# Substitutions in an antibody Fv modelled against a PAS domain protein

The starting design is an antibody Fv that sits across helical and loop residues of a PAS domain S-box protein from Saccharopolyspora, with CDR-H2 reaching a neighbouring strand. Every structure and binding outcome here is predicted, and none is measured.

Target sequence (possibly one domain of the protein): MNDFDDRSAVVIADPSGTIQHFNADAELLFGHPAGEAVGASLDLIVPPDFQQAHWAGYYRAMDAAHADLDGTPLHLPVTCRDGQIRVFPGVFSVLRDPYGHALGAVATYAPARDDAEPFTPVATEPAPAQRVGPGAG

Starting design: VH: QVQLVQSGAEVKKPGASVKVSCKASGYTFSAYFMHWVRQAPGQGLEWMGYIAPFFGHTKYNEKFKGKATMTSDTSASTAYMELSSLRSDDTAVYYCARLPGWFNVRLTYWGQGTTVTVSS VL: DIVMTQSPSTLSASVGDRVTITCKASQSVSKFVAWYQQKPGKAPKLLISDASKLQSGVPSRFSGSGSGTEFTLTISSLQPDDFATYFCQQDFETPATFGQGTKLEIK

Folding the sequences together gives this model.
């Protein structure tokens, strides 16, 4: 048994929501290569139907240097590279400078509870659900 | 045209329970928080809690923990609040609402309210 | 919990008056205060968000100001339609608490 070897995906974004860090475990869990993720918008991983609410919350958190759900264990839906939305346990926090201004945010994700699997980077035969079925209500 | 339509008025006896529904339309239900707010006769507004379906997260005002249970059915775009062990001081109008705040776009939508009357 | 305390509880005024309602938070809520108008039998209506941002369709005689712990709602020239109950609400953190309300009555 490894003593602290649970995989933890880490994504760090700046105040504009541009990804600045995307670790190896994020590559494994989400399937996005870090070379494509760094410099991309958080929309890369935020499911389309949630993006409007996410940006409202993100910019408010950056403006206030505070987020109500900071440090709260959540179920975080992620748009994976194969177009599937998968849900991971995780938390996020606002990053602050010594003067209290927001530097961005960090989110950490764990594998799904009972059946965590490494992401398969490319589905070789995408089903019709490749269109990422509508999440709009 | 966002709409929140609540179930109709209820009259209950003490000790009973009631389940109020709030059907949402005009937006992606699971992407936003749904709040519950009560207003007893002649009183102010009291936040009871919310459900955040996309986070799998529900939060209660401590005053209503054990009294209220908030759930949702995403496939029906409907939020529910159940009140248990009703007492006469649970008599109030209960609103579902999208409120300004974190992960909401500074817009507000309120249901029409559901009057729950608890009388012997 | 963050307590929001409104004053006054009741305000009597005449058409044309300038009225001010104050809301105090028990701790800083930054600018994250909303103001609502409620008429009998109706759901509350949002007037102002983020302390000072007027909602679309709300008359310009309504304004809000403040940050930190003290916030005001001002009606610059009171109209007959403005007689109602007004609530502040902080939305900085949960529980998203409301002030107890201010009833604005015709004098």
């Amino acid at each position: 048994m490894n003593d602290f070897d649970d995989r933890s995906a880490v994504v760090i974004a700046d105040p504009s929501g541009t990804i600045q860090h995307f670790n190896a475990d994020a590559e494994l869990l989400f399937g996005h290569p870090a070379g494509e993720a760094v410099g991309a918008s958080l929309d890369l991983i935020v499911p389309p139907d949630f993006q409007q609410a996410h940006w409202a919350g993100y910019y408010r958190a950056m403006d206030a240097a505070h987020a109500d759900l900071d440090g709260t264990p959540l179920h975080l839906p992620v748009t994976c590279r194969d177009g599937q939305i998968r849900v991971f346990p995780g938390v996020f926090s606002v990053l602050r400078d010594p003067y209290g201004h927001a530097l961005g945010a960090v989110a950490t994700y764990a594998p799904a509870r009972d059946d965590a699997e490494p992401f398969t980077p490319v589905a070789t035969e995408p089903a019709p659900a490749q269109r990422v079925g509508p999440g709009a209500g | 045209q966002v709409q929140l339509v609540q179930s109709g008025a209820e009259v209950k006896k003490p000790g009973a329970s009631v389940k109020v529904s709030c059907k949402a339309s005009g937006y992606t239900f699971s992407a936003y928080f749904m709040h519950w707010v009560r207003q007893a006769p002649g009183q102010g507004l009291e936040w009871m809690g919310y459900i955040a379906p996309f986070f799998g997260h529900t939060k209660y005002n401590e005053k209503f923990k054990g009294k209220a249970t908030m759930t949702s059915d995403t496939s029906a775009s409907t939020a529910y609040m159940e009140l248990s062990s009703l007492r006469s001081d649970d008599t109030a109008v209960y609103y579902c609402a999208r409120l300004p705040g974190w992960f909401n776009v500074r817009l507000t939508y309120w249901g029409q309210g559901t009057t729950v009357t608890v009388s012997s | 919990d963050i307590v929001m305390t409104q004053s006054p509880s009741t305000l009597s005024a005449s058409v044309g008056d300038r009225v001010t309602i104050t809301c105090k938070a028990s701790q800083s809520v930054s600018k994250f205060v909303a103001w609502y108008q409620q008429k009998p039998g109706k759901a509350p209506k949002l007037l102002i968000s983020d302390a000072s941002k007027l909602q679309s369709g709300v008359p310009s005689r309504f304004s809000g100001s403040g940050s930190g712990t003290e916030f005001t709602l001002t009606i610059s020239s009171l109209q007959p339609d403005d007689f109602a109950t007004y609530f502040c609400q902080q939305d900085f953190e949960t529980p998203a608490t409301f002030g107890q309300g201010t009833k604005l009555e015709i004098k």

Numbering is sequential along each chain and follows no antibody scheme. Binder residues are marked VH or VL, and unmarked residues belong to the target.

VH A31, VH F54, VH F55 and VH F103 gather around target F50, and the last two also reach L69. VH Y32 hydrogen-bonds to Q52, while VH W102 lies against R60, A61 and the loop from H66 to D68. In the light chain, VL F32 rests on R60 and A64, VL D91 forms a salt bridge with R60, and VL K31 forms one with D63.

## 1. VH A31D

VH A31D replaces a CDR-H1 alanine that lies against target F50. The predicted effect on binding is a large impairment, so the starting design remains the working design.

The variant cannot be placed reliably on the target, which leaves no new contacts to read. A carboxylate is probably a poor neighbour for F50, since it would have to shed water beside a nonpolar ring.

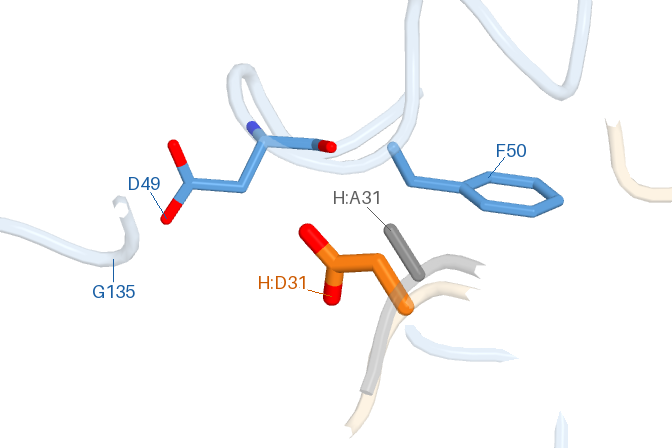
VH A31D laid onto the earlier pose near target D49, F50 and G135, with the old side chain gray, the new one orange and target residues blue. In every panel, a dashed line is a polar contact in that particular model; the text goes by what most predictions agree on, which may be fewer bonds.

## 2. VL F32Q

VL F32Q removes the CDR-L1 ring that rests on R60 and A64. Carrying it, the binder is predicted to bind less well than the working design.

Glutamine still meets R60 but loses A64. The Fv moves, gaining a salt bridge from VL D50 to R60 while CDR-H1 loses contacts with D49, F50 and Q52. The broad ring likely covers this helix better than a flexible amide can, and it stays.

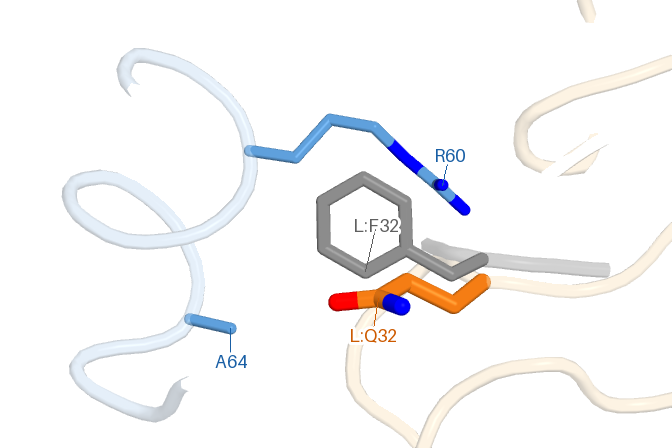
VL F32Q with target R60 and A64.

## 3. VH P100D

VH P100D changes a CDR-H3 proline that only grazes R60. This substitution is expected to strengthen the complex, and it enters the working design.

The aspartate merely brushes Q52, A53 and A56. As the Fv resettles, VH K59 gains a salt bridge with D68 and VH H57 reaches L69 and T72, although VH G101 loses its backbone hydrogen bond to R60. The benefit may be indirect, with the loss of proline freeing the loop's backbone.

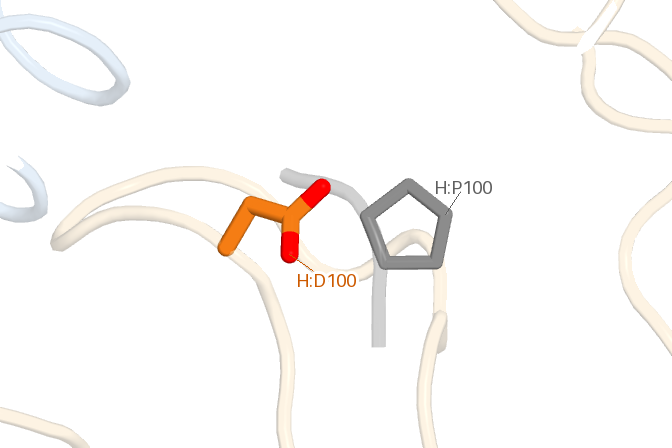
VH P100D, with no target residue close enough to draw.

## 4. VH L99A

VH L99A trims a CDR-H3 leucine that has no lasting contact with the target. The computed result is a probable improvement, so the working design now carries VH L99A/P100D.

Alanine does not engage the target either, but the binding position changes. VH T28 gains a hydrogen bond to D49 and VH F103 meets D68, while VH H57 leaves T72 and L74. Less bulk at the base of the loop may let it settle more comfortably.

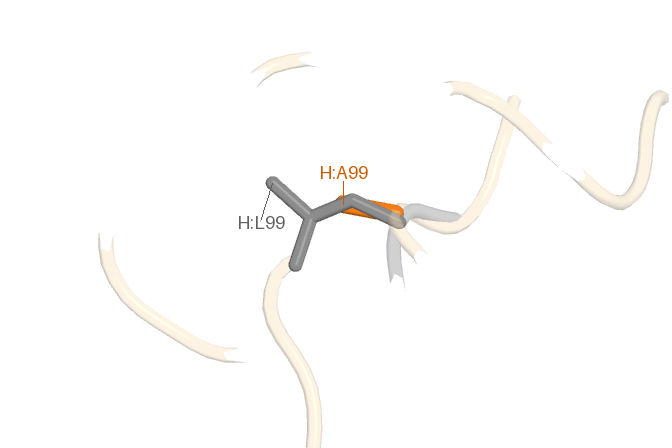
VH L99A, with no target residue within drawing range.

## 5. VH D100V / VL F32E

This design pairs VH D100V with VL F32E. The VH aspartate skims A53 and A56, and the VL phenylalanine now covers R60, D63 and A64. With both substitutions, modelled binding is far weaker than in the working design, and neither is kept.

Valine just grazes A56. Glutamate forms a salt bridge with R60, but the Fv moves and loses the hydrogen bonds from VH T28 to D49 and VH Y50 to D68. Together with design 2, this suggests that charge pairing cannot replace the ring, though the valine may share the blame.

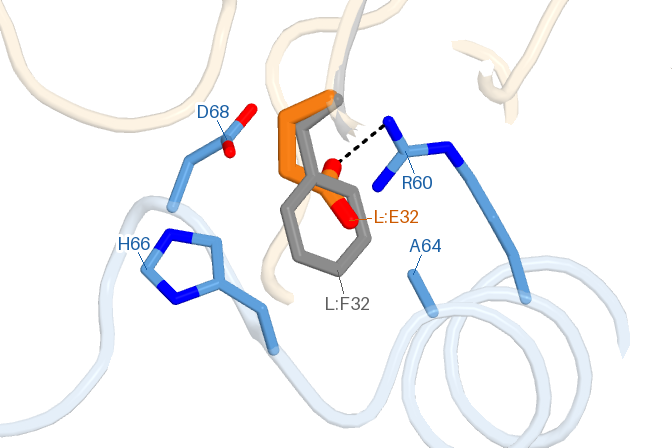
VL F32E with target R60, A64, H66 and D68.

## 6. VH F54G

VH F54G removes a CDR-H2 side chain that lies against F50 and P77. Expect this one to weaken the complex greatly, according to the prediction.

Glycine makes no stable contact. Neighbouring VH F55 takes over F50 and P77 but gives up L74, and the hydrogen bonds from VH T28 and VH Y50 disappear. Lost hydrophobic surface and a looser backbone could both contribute. The phenylalanine stays.

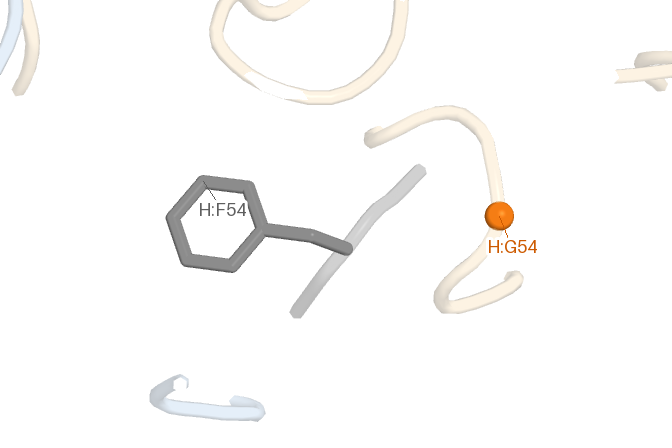
VH F54G, with no target residue near enough to show.

## 7. VH F55T

VH F55T shrinks the next ring along, which contacts L74 and L76. The predicted effect is a probable impairment, and the substitution is dropped.

In the shifted complex, threonine touches V87 instead, and VH T28 and VH Y50 again lose their hydrogen bonds. A short, partly polar side chain probably cannot cover the leucines as phenylalanine does.

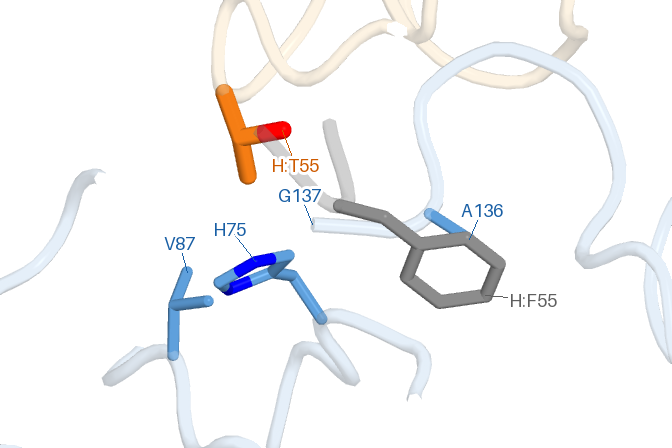
VH F55T with target H75, V87, A136 and G137.

## 8. VH G101D

VH G101D adds a side chain where CDR-H3 passes lightly over A53 and A56. Carrying it, the binder is computed to bind more weakly than the working design, so glycine remains.

Aspartate presses against A56 and G57. The Fv moves, losing the backbone hydrogen bond between VH W102 and A53 as well as the VH T28 bond to D49. The added bulk likely disturbs the loop's close approach to the helix.

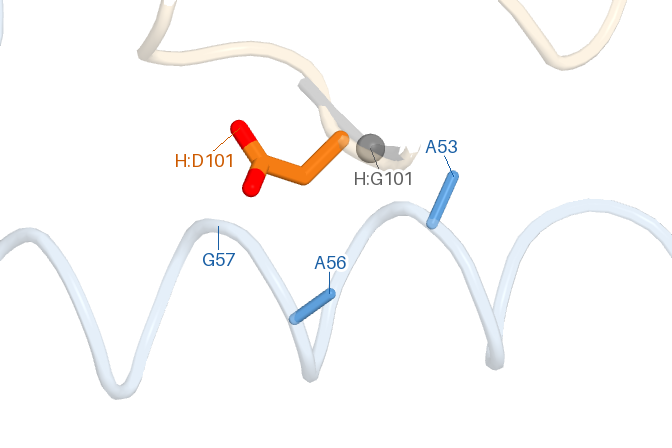
VH G101D with target A53, A56 and G57.

## 9. VH Y32L/F54S

VH Y32L/F54S replaces two aromatics. The tyrosine hydrogen-bonds to Q52 and rests on A53, while the phenylalanine meets F50 and P77. The pair is expected to weaken the complex severely and is not carried forward.

Leucine keeps A53 but cannot bond to Q52, and serine touches F50 without reaching P77. Either loss could matter, and this design does not separate them.

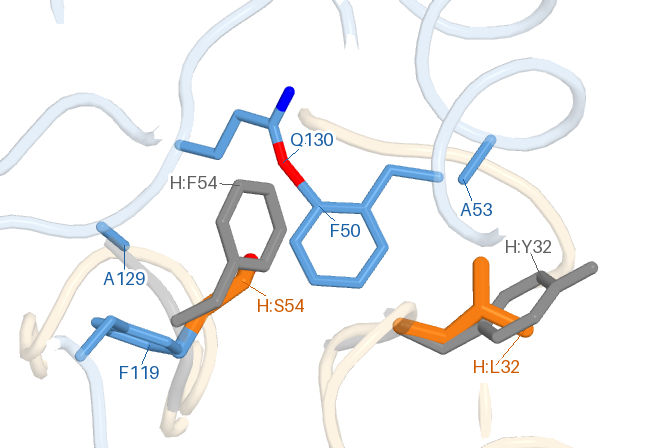
VH Y32L/F54S with target F50, A53, F119, A129 and Q130.

## 10. VH Y27T

VH Y27T alters a CDR-H1 tyrosine in glancing contact with T124, toward the end of the target sequence. The prediction is a probable wash, and the working design is unchanged.

Threonine has no persistent partner on the target, which suggests that the light touch on T124 contributes little.

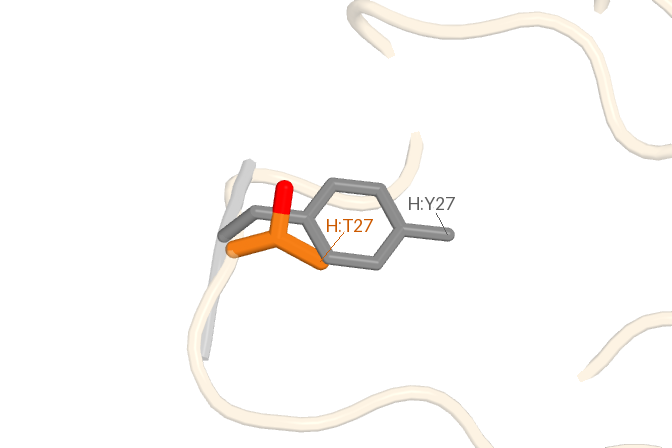
VH Y27T, with no target residue close enough to appear.

## 11. VH G26Q

VH G26Q changes the adjacent glycine, which also brushes T124. With this substitution, predicted binding is about level with the working design, which keeps its glycine.

Glutamine finds no lasting contact. This position seems peripheral enough to accept a longer side chain without profiting from it.

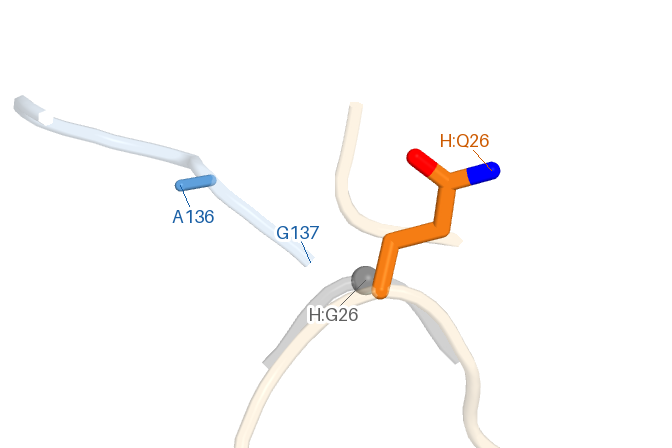
VH G26Q with target A136 and G137.

## 12. VH Y32L/Y50F

VH Y32L/Y50F removes two hydroxyls. VH Y32 bonds to Q52 and contacts A53, while VH Y50 in CDR-H2 bonds to D68. Together the substitutions are expected to weaken the complex greatly, and both tyrosines stay.

Leucine retains A53 and phenylalanine settles against L69, but neither side chain can hydrogen-bond. VH T28 also leaves D49 as the Fv shifts. Losing polar anchors in separate parts of the site plausibly explains the drop, though VH Y50F is never tested alone.

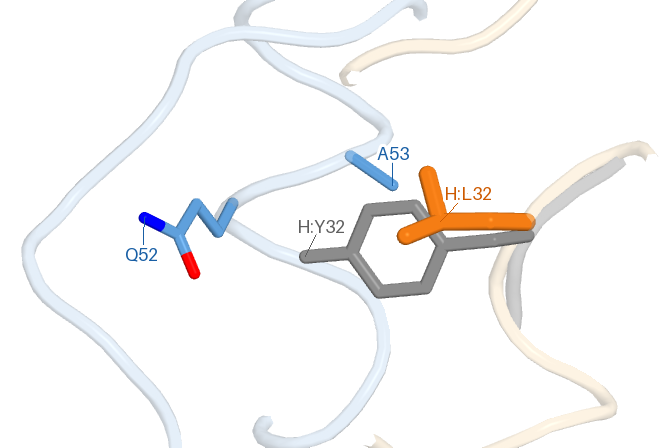
VH Y32L with target Q52 and A53.

## 13. VH G26T/F103Y

VH G26T/F103Y changes the glycine near T124 and the CDR-H3 ring that now sits among target G57, D68, L69 and F92. The computed verdict is a probable impairment, so neither substitution is adopted.

Threonine gains a backbone-to-backbone hydrogen bond with E125, and VL T94 gains a hydrogen bond to D68. Tyrosine, however, keeps only L69. Its hydroxyl may fit poorly in this largely nonpolar spot. Since VH G26 tolerates glutamine, the tyrosine is the likelier cause, but its effect is not isolated.

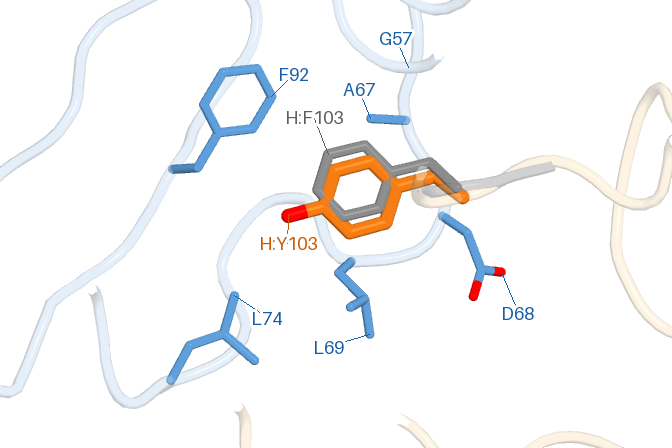
VH F103Y with target G57, A67, D68, L69, L74 and F92.

## 14. VH Y32I

VH Y32I changes only the tyrosine that bonds to Q52 and lies on A53. It is expected to weaken the complex and is set aside.

Like leucine, isoleucine holds A53 but loses Q52, and the VH T28 bond to D49 goes too. All the variants at this position are consistent with a need for tyrosine's reach and hydroxyl.

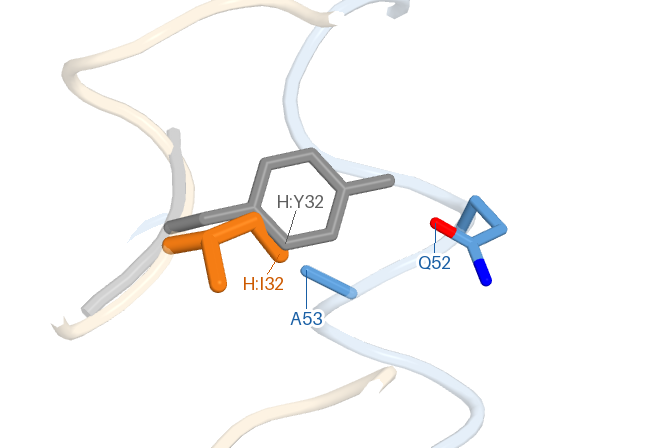
VH Y32I with target Q52 and A53.

## 15. VH P53I/W102Y

VH P53I/W102Y changes a CDR-H2 proline with no regular target contact, along with the CDR-H3 tryptophan. In the working design, that tryptophan lies against F50, A53 and H54 and shares a backbone hydrogen bond with A53. The predicted result is a probable improvement, and both substitutions join the working design.

Isoleucine also stays off the target. Tyrosine preserves the backbone bond and the contacts with A53 and H54, but releases F50. VH F55 gains F50 and P77, VH H57 gains T72, and VH F103 leaves D68. The smaller ring may make room for CDR-H2, or replacing proline may reshape that loop, so the credit belongs to the pair.

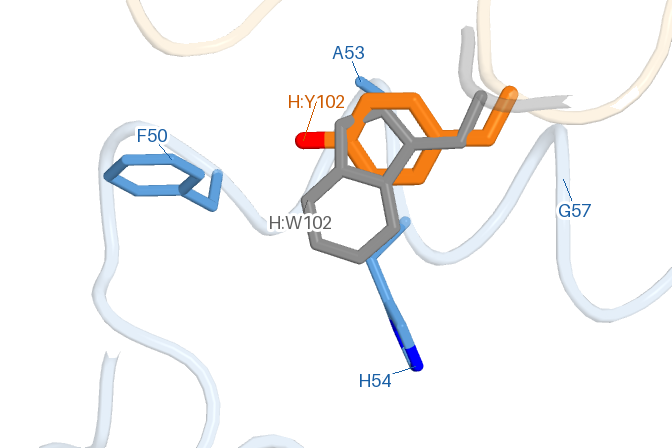
VH W102Y with target F50, A53, H54 and G57.

## 16. VH N104S

VH N104S shortens a CDR-H3 asparagine that leans on R60. Carrying it, the binder is predicted to bind about as well as the working design, so asparagine is retained.

Serine loses touch with the target. As the Fv adjusts, VH F55 trades F50 and P77 for L69, VH F103 regains D68 and VH F54 reaches R131. These gains and losses may roughly cancel.

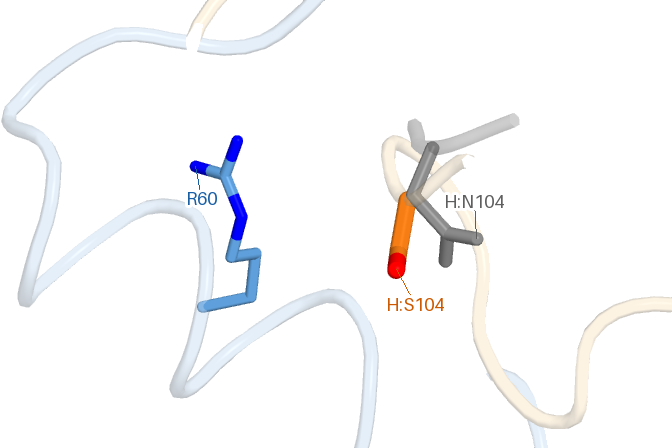
VH N104S with target R60.

## The resulting design

Design 15 is the best overall. It carries VH P53I/L99A/P100D/W102Y with an unchanged VL, its modelled interface is confident, and it is predicted to bind far better than the start.

Final sequences: VH: QVQLVQSGAEVKKPGASVKVSCKASGYTFSAYFMHWVRQAPGQGLEWMGYIAIFFGHTKYNEKFKGKATMTSDTSASTAYMELSSLRSDDTAVYYCARADGYFNVRLTYWGQGTTVTVSS VL: DIVMTQSPSTLSASVGDRVTITCKASQSVSKFVAWYQQKPGKAPKLLISDASKLQSGVPSRFSGSGSGTEFTLTISSLQPDDFATYFCQQDFETPATFGQGTKLEIK

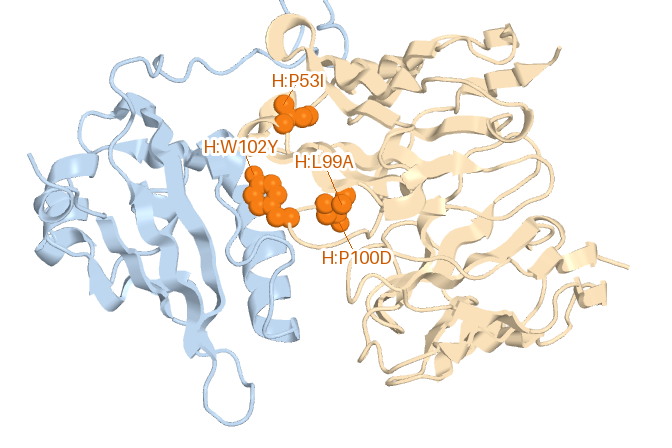
The whole final complex, with the target pale blue, the binder pale orange and the side chains that differ from the start as orange spheres.

## What this target wants from a binder

The predictions favor aromatic cover for the target's nonpolar surface. That means VH F54 on F50, P77, V87 and F119, VH F55 on F50, L74 and P77, and VH F103 among target G57, A61, A67, L69 and F92. In the light chain, they favor the ring of VL F32 across R60, D63 and A64.

Around those rings, the favored design has hydrogen bonds from VH Y32 to Q52, VH T28 to D49 and VH Y50 to D68, plus backbone bonds from VH F55 to H75 and VH Y102 to A53. Salt bridges join VH K59 to D68, VL K31 to D63 and VL D91 to R60, although no substitution tests these charges.

The predicted gains appear to come from how the loops sit. They favor small VH A99, VH D100 in place of proline, and VH I53 together with VH Y102, while VH G26, VH Y27 and VH N104 show some tolerance for change. The models argue against putting aspartate at VH A31 or VH G101, exchanging VH Y32 for an aliphatic residue, or making the interface phenylalanines smaller or more polar.